Target: a bacterial Roadblock/LAMTOR2 domain-containing protein.

Target sequence: MYQILSELNKTSGITGSMLVGQDGIVIAADLHSGIQDDTVGALASSIISSVQKSLEMLKQTPLRQVTVEASQGKFFLTDVEVGVLVVTTEPSVNMGLVRLEIKNAAAKLKNR

Starting antibody Fv, numbered sequentially along each chain: VH: EVKLVESGGGLVKPGGSLKLSCAASGFTFSSHIMSWVRQTPEKRLEWVATINGDGDSFYSLDSVKGRFTFFRDNARNTLYLQMSSLRSEDTAMYFCSRHKSGIGLDYWGQGTLVTVSS VL: DVLMTQTPLSLPVGLGDQASISCRSSQSLLSSNGNNYLEWYLQKPGQSPKLLIYKASNRFSGVPDRFSGSGSGTDFTLKISRVEAEDLGVYYCFQFFYDQNTFGGGTKLEIK

Predicted structure:
């Protein structure tokens, strides 16, 4: 698991990655921001839960990915079977490349 | 040894269609991100598209969106480029290449020539 | 789109001379993690391009140590300390830090 995150972090524009369990507990992390892993994990879990609830009300399930754009960067939250793959990026980033690399990493996490 | 062999190039009129193939061997094809890059007659290099290992995610050059379709058949170790609505500016040598995350385009085929001419 | 400008367009050089090739990007390729996401490729006559340098300064496997990459942000340089006949061809810089990945226009290294 850590090896998959480490390889993903080699991607241009990715600044960190983390795998969070469905209960919000960090399974593995390779973040390089100064934000604590537990804080990122809790935020990711909260965001995913809120979005899933909203999509159920709209009959737009299943949730595939959430993208959060902030002033210091972007967060990509991708549902994988074992939990949520969290990826942090630069504010200006190659979105096509990042999404493609995230999807490739997610597939490796599902196949183990 | 890693080997990539493109085929399917040829002469086509503007507005026409053509399907390129890239046969891969010497590595686990289904686990590797692949790209198409083209070289114009003026020797300018232009990235065309990048596609993930499963073939269900890609991104591409804006000028080919809606005209080019990118896919792969992992059972046959083959990458495909379906071109339609071809224009004279699509005339180029088309290379397939392997993308190694964090490093770049580490292996290239020899290319296949597409000429779009009236 | 990010414009990649190479200078010179043609570089005549004597065997054993030092060569210096410039690449300028219209936007910074420097990540907050300190990496510069710029690559250099060489296309020898009649051949496909080959990767030389990644992340601005890292030599790819098998590339002789007479090749060195440097620079940061928007200004990058490829140097060849002692040009050999096998170094002749067209050099391209490349970025994929931003969507719509772009190559430079090329610099032809040739014998004067």
């Amino acid at each position: 698991m850590y090896q998959i995150l480490s390889e993903l972090n080699k991607t241009s524009g990715i600044t960190g990655s983390m795998l969070v369990g469905q209960d919000g507990i960090v399974i593995a992390a390779d973040l390089h921001s100064g934000i604590q892993d537990d804080t990122v994990g809790a935020l990711a879990s909260s965001i995913i839960s809120s979005v899933q609830k909203s999509l159920e009300m709209l009959k737009q399930t299943p949730l595939r990915q959430v993208t959060v754009e902030a002033s210091q960067g972007k967060f990509f939250l991708t549902d994988v079977e074992v939990g949520v793959l969290v990826v942090t990026t630069e504010p200006s980033v190659n979105m096509g490349l990042v999404r493609l690399e995230i999807k490739n990493a997610a597939a490796k996490l599902k196949n183990r | 040894e890693v080997k990539l062999v493109e085929s399917g190039g040829g002469l086509v009129k503007p507005g026409g269609s053509l399907k390129l193939s890239c046969a891969a061997s010497g590595f686990t094809f289904s686990s590797h991100i692949m790209s198409w890059v083209r070289q114009t007659p003026e020797k300018r290099l232009e990235w065309v598209a990048t596609i993930n290992g499963d073939g269900d995610s890609f991104y591409s050059l804006d000028s080919v969106k809606g005209r080019f379709t990118f896919f792969r058949d992992n059972a046959r170790n083959t990458l495909y480029l379906q071109m339609s609505s071809l224009r004279s500016e699509d005339t180029a040598m088309y290379f397939c290449s392997r993308h190694k995350s964090g490093i770049g385009l580490d292996y290239w085929g020899q290319g296949t020539l597409v000429t779009v001419s009236s | 789109d990010v414009l990649m400008t190479q200078t010179p367009l043609s570089l005549p050089v004597g065997l054993g001379d030092q060569a210096s090739i410039s690449c300028r990007s219209s936007q910074s390729l420097l990540s907050s993690n300190g990496n510069n996401y710029l690559e250099w490729y060489l296309q020898k006559p009649g051949q496909s391009p080959k990767l030389l340098i990644y992340k601005a300064s890292n030599r790819f496997s098998g590339v002789p140590d007479r090749f060195s990459g440097s620079g940061s942000g928007t200004d990058f340089t490829l140097k060849i300390s002692r040009v050999e006949a096998e170094d002749l061809g067209v050099y391209y810089c490349f970025q994929f830090f931003y969507d719509q990945n772009t190559f430079g226009g090329g610099t032809k290294l040739e014998i004067k």

All structures and binding effects here come from computational prediction, and none is measured.

## Round 1: heavy-chain I33Y, light-chain D99Q

Heavy-chain I33Y with light-chain D99Q is predicted to destabilize the complex severely, so the starting design remains the running best. Heavy-chain Ile33 in CDR-H1 rests against target Leu100 and Asn104, while light-chain Asp99 in CDR-L3 only grazes target Asn94. The variant has no reliable pose. Tyrosine may be too bulky here, but the two effects cannot be separated.

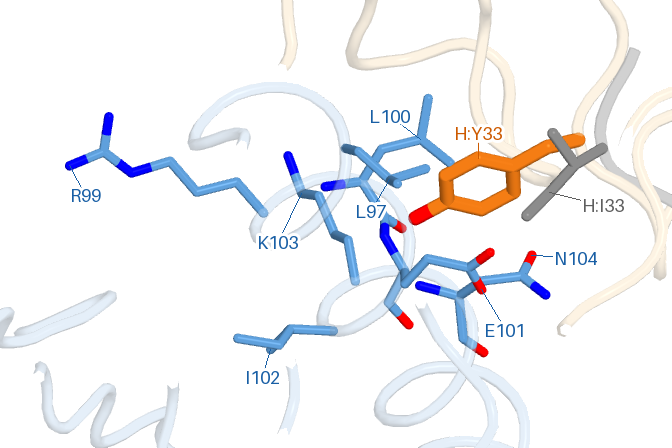
Heavy-chain I33Y laid onto the earlier pose near target Leu100 and Asn104, with the old side chain gray, the new one orange and target residues blue. These views use one predicted model apiece and draw its polar contacts as dashes; the discussion ignores those that don't recur across predictions.

## Round 2: heavy-chain I51V and G102V

With heavy-chain I51V and G102V, predicted binding deteriorates, and both are dropped. Ile51 in CDR-H2 and Gly102 in CDR-H3 only brush target Leu100 and Lys10, respectively. Such marginal contacts do not explain why the variant's placement becomes uncertain, though valine could restrict a loop shape that glycine allows.

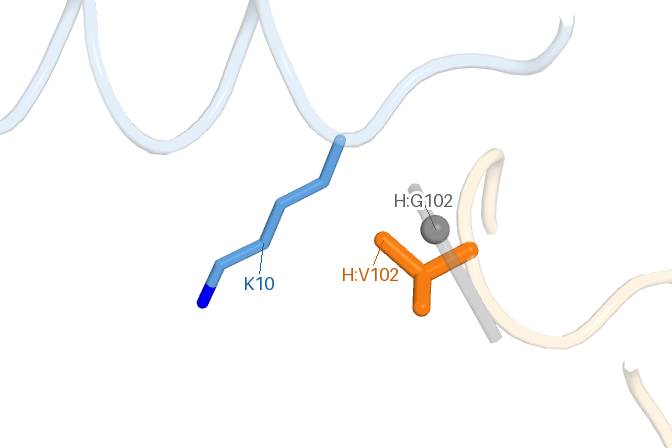
Heavy-chain G102V beside target Lys10.

## Round 3: heavy-chain S57D

Heavy-chain S57D is predicted to make a tighter binder and becomes the running best. Ser57 in CDR-H2 lies against target Lys103 alone. Aspartate forms salt bridges with target Arg99 and Lys103 and also touches Leu100. New backbone hydrogen bonds link heavy-chain Ser31 to target Asn104 and heavy-chain Phe58 to target Arg99. The gain probably comes from placing a negative charge beside two basic side chains.

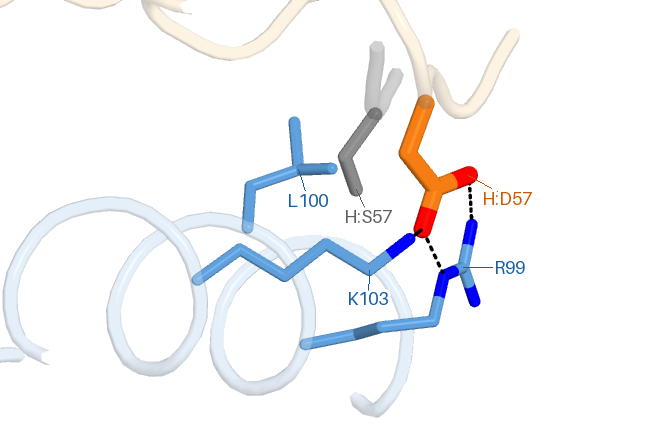
Heavy-chain S57D with target Arg99, Leu100 and Lys103.

## Round 4: light-chain F97Y

Light-chain F97Y leaves the modelled complex about as stable as before and is not kept. Phe97 in CDR-L3 sits against target Ser12, Gly13 and Glu90. Tyrosine retains the Ser12 contact and a backbone-to-backbone hydrogen bond with target Asn94, and adds a hydrogen bond to Glu90. However, light-chain Ser31 loses its own bond to Glu90, and light-chain Phe96 leaves Ser12, so gains and losses may cancel.

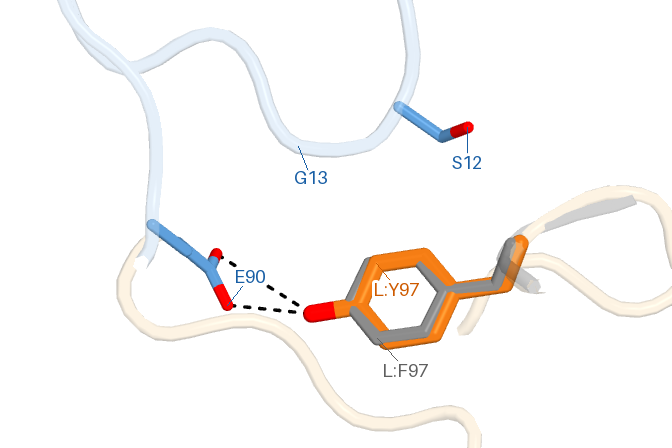
Light-chain F97Y with target Ser12, Gly13 and Glu90.

## Round 5: heavy-chain I33N and G53Y

With heavy-chain I33N and G53Y, predicted binding improves, and the pair joins the running best. Ile33 rests against target Leu100, Glu101 and Asn104, whereas asparagine hydrogen-bonds to the latter two, a plausible match for this polar stretch of helix. In CDR-H2, Tyr53 keeps glycine's backbone bond to Asn104 and adds packing against Asn104 and Lys108. Heavy-chain Ser31 and Ser101 lose their bonds to Asn104 and Glu101, respectively. Either substitution could account for the net gain.

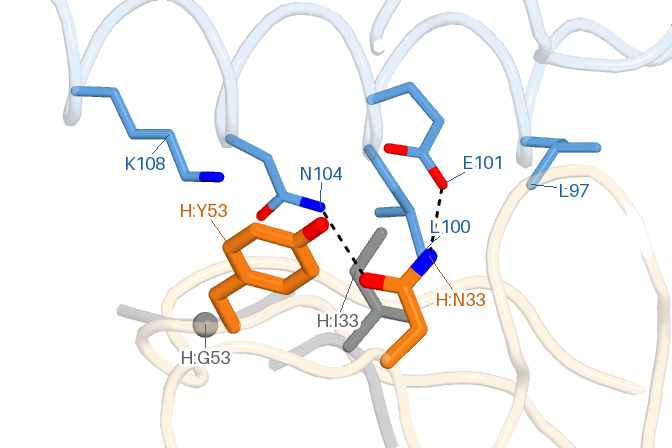
Heavy-chain I33N and G53Y with target Leu100, Glu101, Asn104 and Lys108.

## Round 6: heavy-chain N33K, light-chain N33W

Heavy-chain N33K with light-chain N33W is expected to make a much looser binder and is discarded. The antibody adopts a different pose. Heavy-chain Lys33 trades asparagine's bonds to target Glu101 and Asn104 for one to the backbone of target Ile27. Light-chain Asn33 in CDR-L1 hardly reaches target Glu90, while tryptophan lies against a patch including target Thr15, Asp30 and His32. These larger side chains may not fit the earlier arrangement.

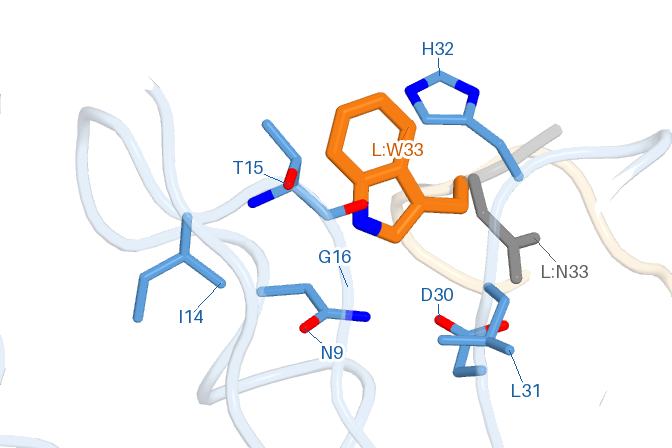
Light-chain N33W near target Thr15, Asp30 and His32, with the old binder laid onto the variant's pose.

## Round 7: heavy-chain D56L, light-chain Y98N

Heavy-chain D56L with light-chain Y98N is predicted to destabilize the complex greatly, and neither is kept. Heavy-chain Asp56 in CDR-H2 skims target Lys103, and light-chain Tyr98 in CDR-L3 bonds through its backbone to target Asn94. No dependable pose emerges. Losing a negative charge near the lysine could matter, as could disturbing CDR-L3.

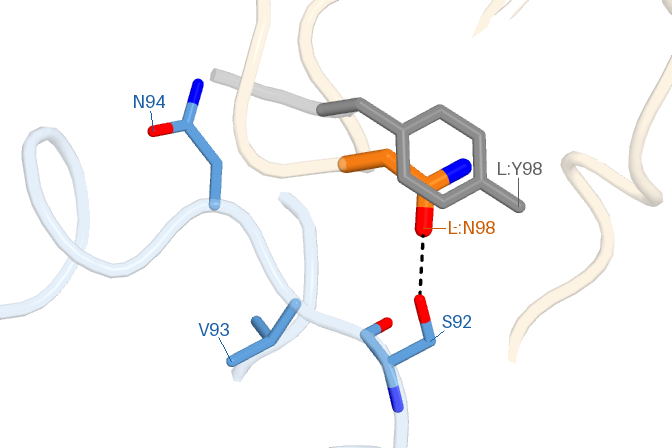
Light-chain Y98N with target Ser92, Val93 and Asn94.

## Round 8: heavy-chain D56R

With heavy-chain D56R, predicted binding deteriorates sharply, so Asp56 stays. Aspartate's light touch on target Lys103 gives way to an arginine with no consistent contact, and the pose shifts. Heavy-chain Asp57 loses its salt bridge to target Arg99, and heavy-chain Tyr53 its backbone bond to target Asn104. The basic patch probably favors a nearby negative charge even with little direct contact, which would also fit the leucine result.

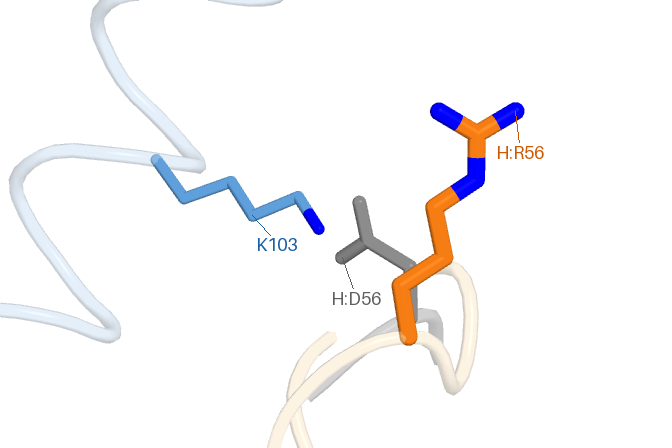
Heavy-chain D56R beside target Lys103.

## Round 9: heavy-chain N33L, light-chain Y37L

Heavy-chain N33L with light-chain Y37L is predicted to make a far looser binder and is dropped. Heavy-chain Leu33 touches target Leu100 but cannot replace asparagine's hydrogen bonds to Glu101 and Asn104. Heavy-chain Tyr53 exchanges its backbone bond to Asn104 for a bond to Glu101, and heavy-chain Thr50 loses contact with Leu100. In CDR-L1, leucine meets target Ser12 as tyrosine does. The lost polar contacts are a plausible cause, though the smaller light-chain residue may contribute.

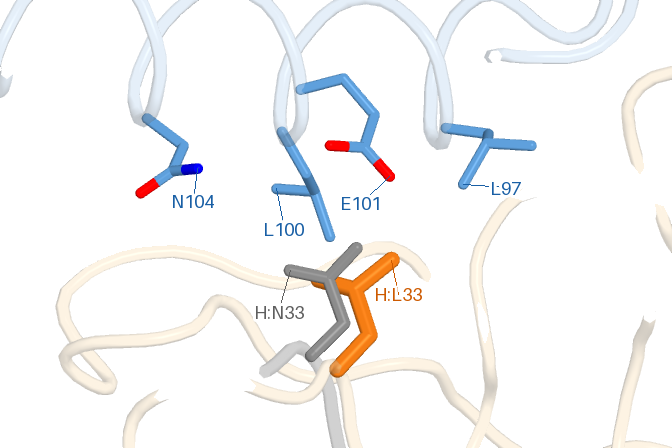
Heavy-chain N33L with target Leu100, Glu101 and Asn104.

## Round 10: heavy-chain N52Q and Y59T

Heavy-chain N52Q with Y59T destabilizes the modelled complex, and the running best stands. In CDR-H2, Asn52 leans on target Leu100, while Tyr59 hydrogen-bonds to target Asn94 and covers Gly96, Leu97 and Leu100. The variant binds in another pose, with Gln52 against target Ile27 and Thr59 scarcely reaching target Arg112. Threonine is probably too small to replace the ring, although glutamine's extra length may also interfere.

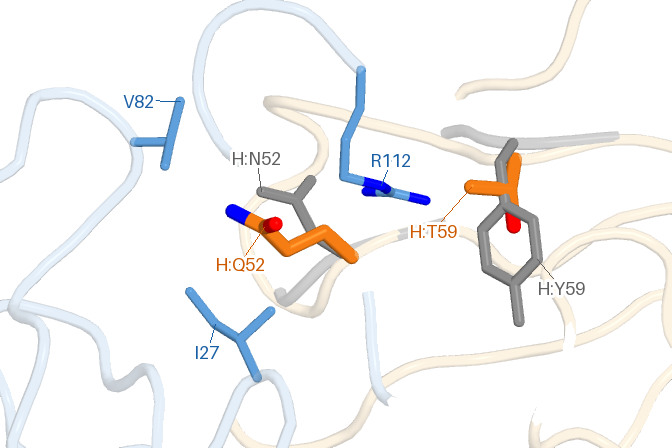
Heavy-chain Y59T and N52Q near target Ile27, Val82 and Arg112, with the old binder laid onto the variant's pose.

## Round 11: heavy-chain Y53I and H99F

With heavy-chain Y53I and H99F, predicted binding improves, and both are carried forward. Ile53 gives up tyrosine's contact with target Lys108 but preserves the packing and backbone bond at Asn104. In CDR-H3, His99 has no stable partner, whereas phenylalanine reaches target Leu97. Heavy-chain Ser101 also regains its bond to target Glu101. Covering the nonpolar leucine may help, but neither substitution is tested alone.

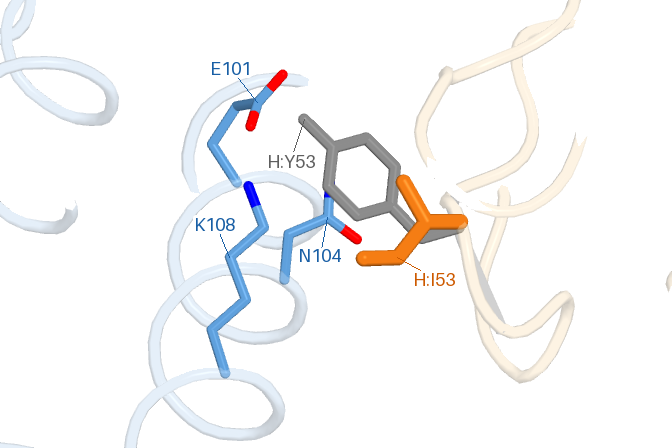
Heavy-chain Y53I with target Glu101, Asn104 and Lys108.

## Round 12: light-chain F97K and N101V

Light-chain F97K with N101V is expected to make the binder neither tighter nor looser, and is not adopted. Lys97 swaps ring packing on target Ser12 and Glu90 for a salt bridge to Glu90, keeping the backbone bond to target Asn94. Also in CDR-L3, Val101 loses asparagine's hydrogen bond to Asn94, while light-chain Asp99 gains a bond to the backbone of target Met95. These exchanges appear to balance.

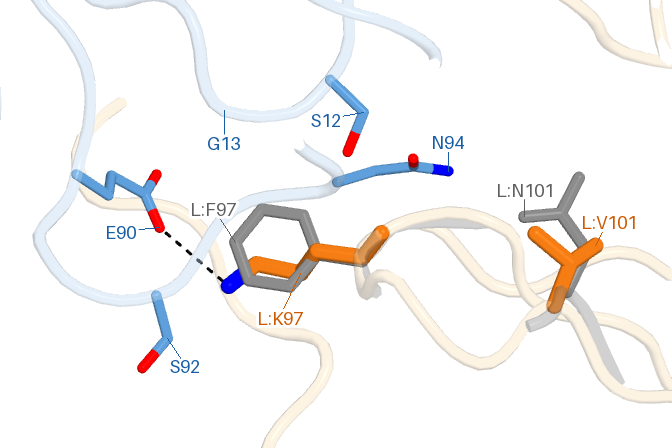
Light-chain F97K and N101V with target Ser12, Glu90 and Asn94.

## Round 13: heavy-chain S101T, light-chain Y37W

Heavy-chain S101T with light-chain Y37W is predicted to stabilize the complex and becomes the running best. In CDR-H3, threonine keeps serine's hydrogen bond to target Glu101 and adds packing against target Lys10 and Glu101, plausibly through its extra methyl group. Light-chain Trp37 meets target Ser12 as tyrosine does, while light-chain Ser31 loses its bond to target Glu90. The credit belongs to the pair.

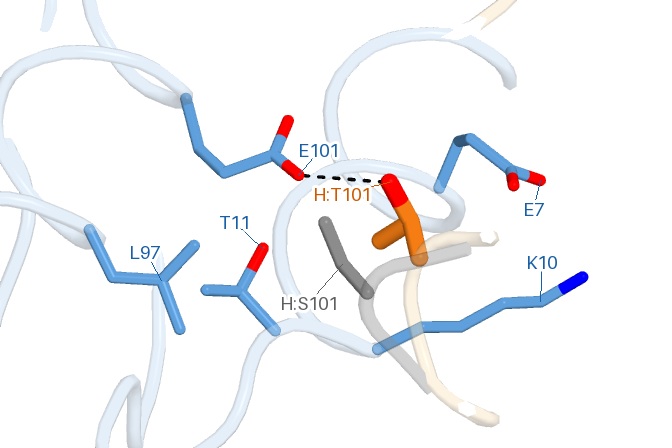
Heavy-chain S101T with target Lys10 and Glu101.

## Round 14: heavy-chain I53L, light-chain S31A

With heavy-chain I53L and light-chain S31A, predicted binding holds about steady, and neither is kept. Leucine reproduces isoleucine's packing and backbone bond at target Asn104. Light-chain position 31 in CDR-L1 only grazes target Glu90 as either serine or alanine. Heavy-chain Asn52 and light-chain Tyr98 lose their bonds to target Asn104 and Asn94, respectively, at no evident cost.

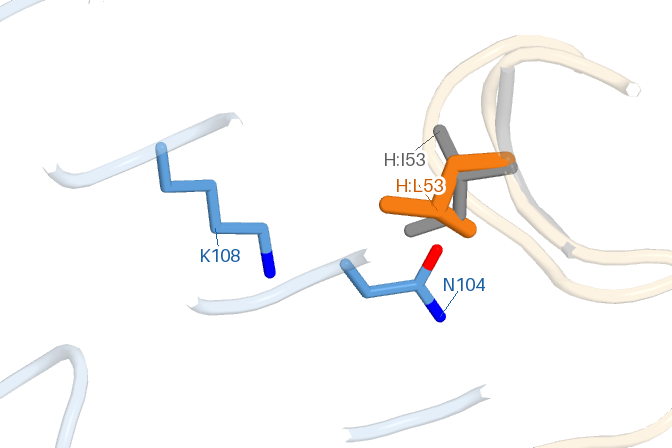
Heavy-chain I53L with target Asn104 and Lys108.

## Overall best design

The round 13 design is the overall best, with a confidently modelled interface and far better predicted binding than the start. It carries heavy-chain I33N, G53I, S57D, H99F and S101T, plus light-chain Y37W.

Final sequence: VH: EVKLVESGGGLVKPGGSLKLSCAASGFTFSSHNMSWVRQTPEKRLEWVATINIDGDDFYSLDSVKGRFTFFRDNARNTLYLQMSSLRSEDTAMYFCSRFKTGIGLDYWGQGTLVTVSS VL: DVLMTQTPLSLPVGLGDQASISCRSSQSLLSSNGNNWLEWYLQKPGQSPKLLIYKASNRFSGVPDRFSGSGSGTDFTLKISRVEAEDLGVYYCFQFFYDQNTFGGGTKLEIK

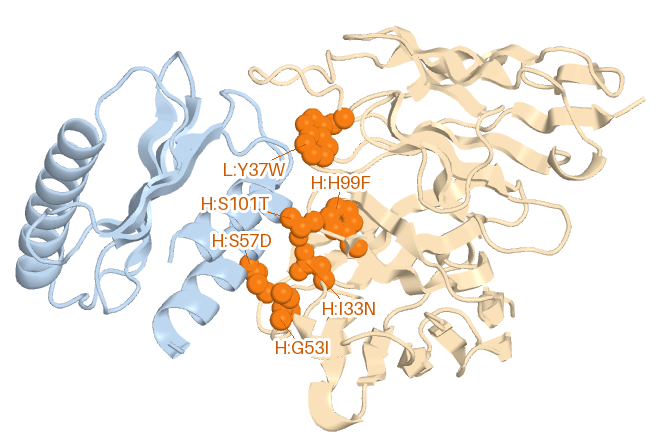
The final complex, with the target pale blue, the binder pale orange and side chains that differ from the start as orange spheres.

## What the predictions favor

Along the target helix from Gly96 to Asn104, the predictions favor matching each patch's chemistry. Target Arg99 and Lys103 call for acidic residues at heavy-chain 56 and 57, the best-supported preference because single substitutions test both positions. Paired substitutions suggest that target Leu97 and Leu100 suit aromatic cover from heavy-chain Tyr59 and Phe99, and that Glu101 and Asn104 suit compact hydrogen-bonding partners such as heavy-chain Asn33 and Thr101. Heavy-chain 53 bonds to Asn104 through its backbone and accepts isoleucine or leucine.

On the target's loops, Asn94 is held largely by the backbone of light-chain 96 to 98, Glu90 by light-chain Ser32, and Ser12 by light-chain Phe96 and Trp37. Light-chain 97 tolerates phenylalanine, tyrosine or lysine, with no clear gain from an added bond to Glu90.

The clearest thing to avoid is a positive charge at heavy-chain 56. Tyrosine, lysine or leucine at heavy-chain 33 and a small residue at heavy-chain 59 also look unfavorable, though each appears only alongside another substitution.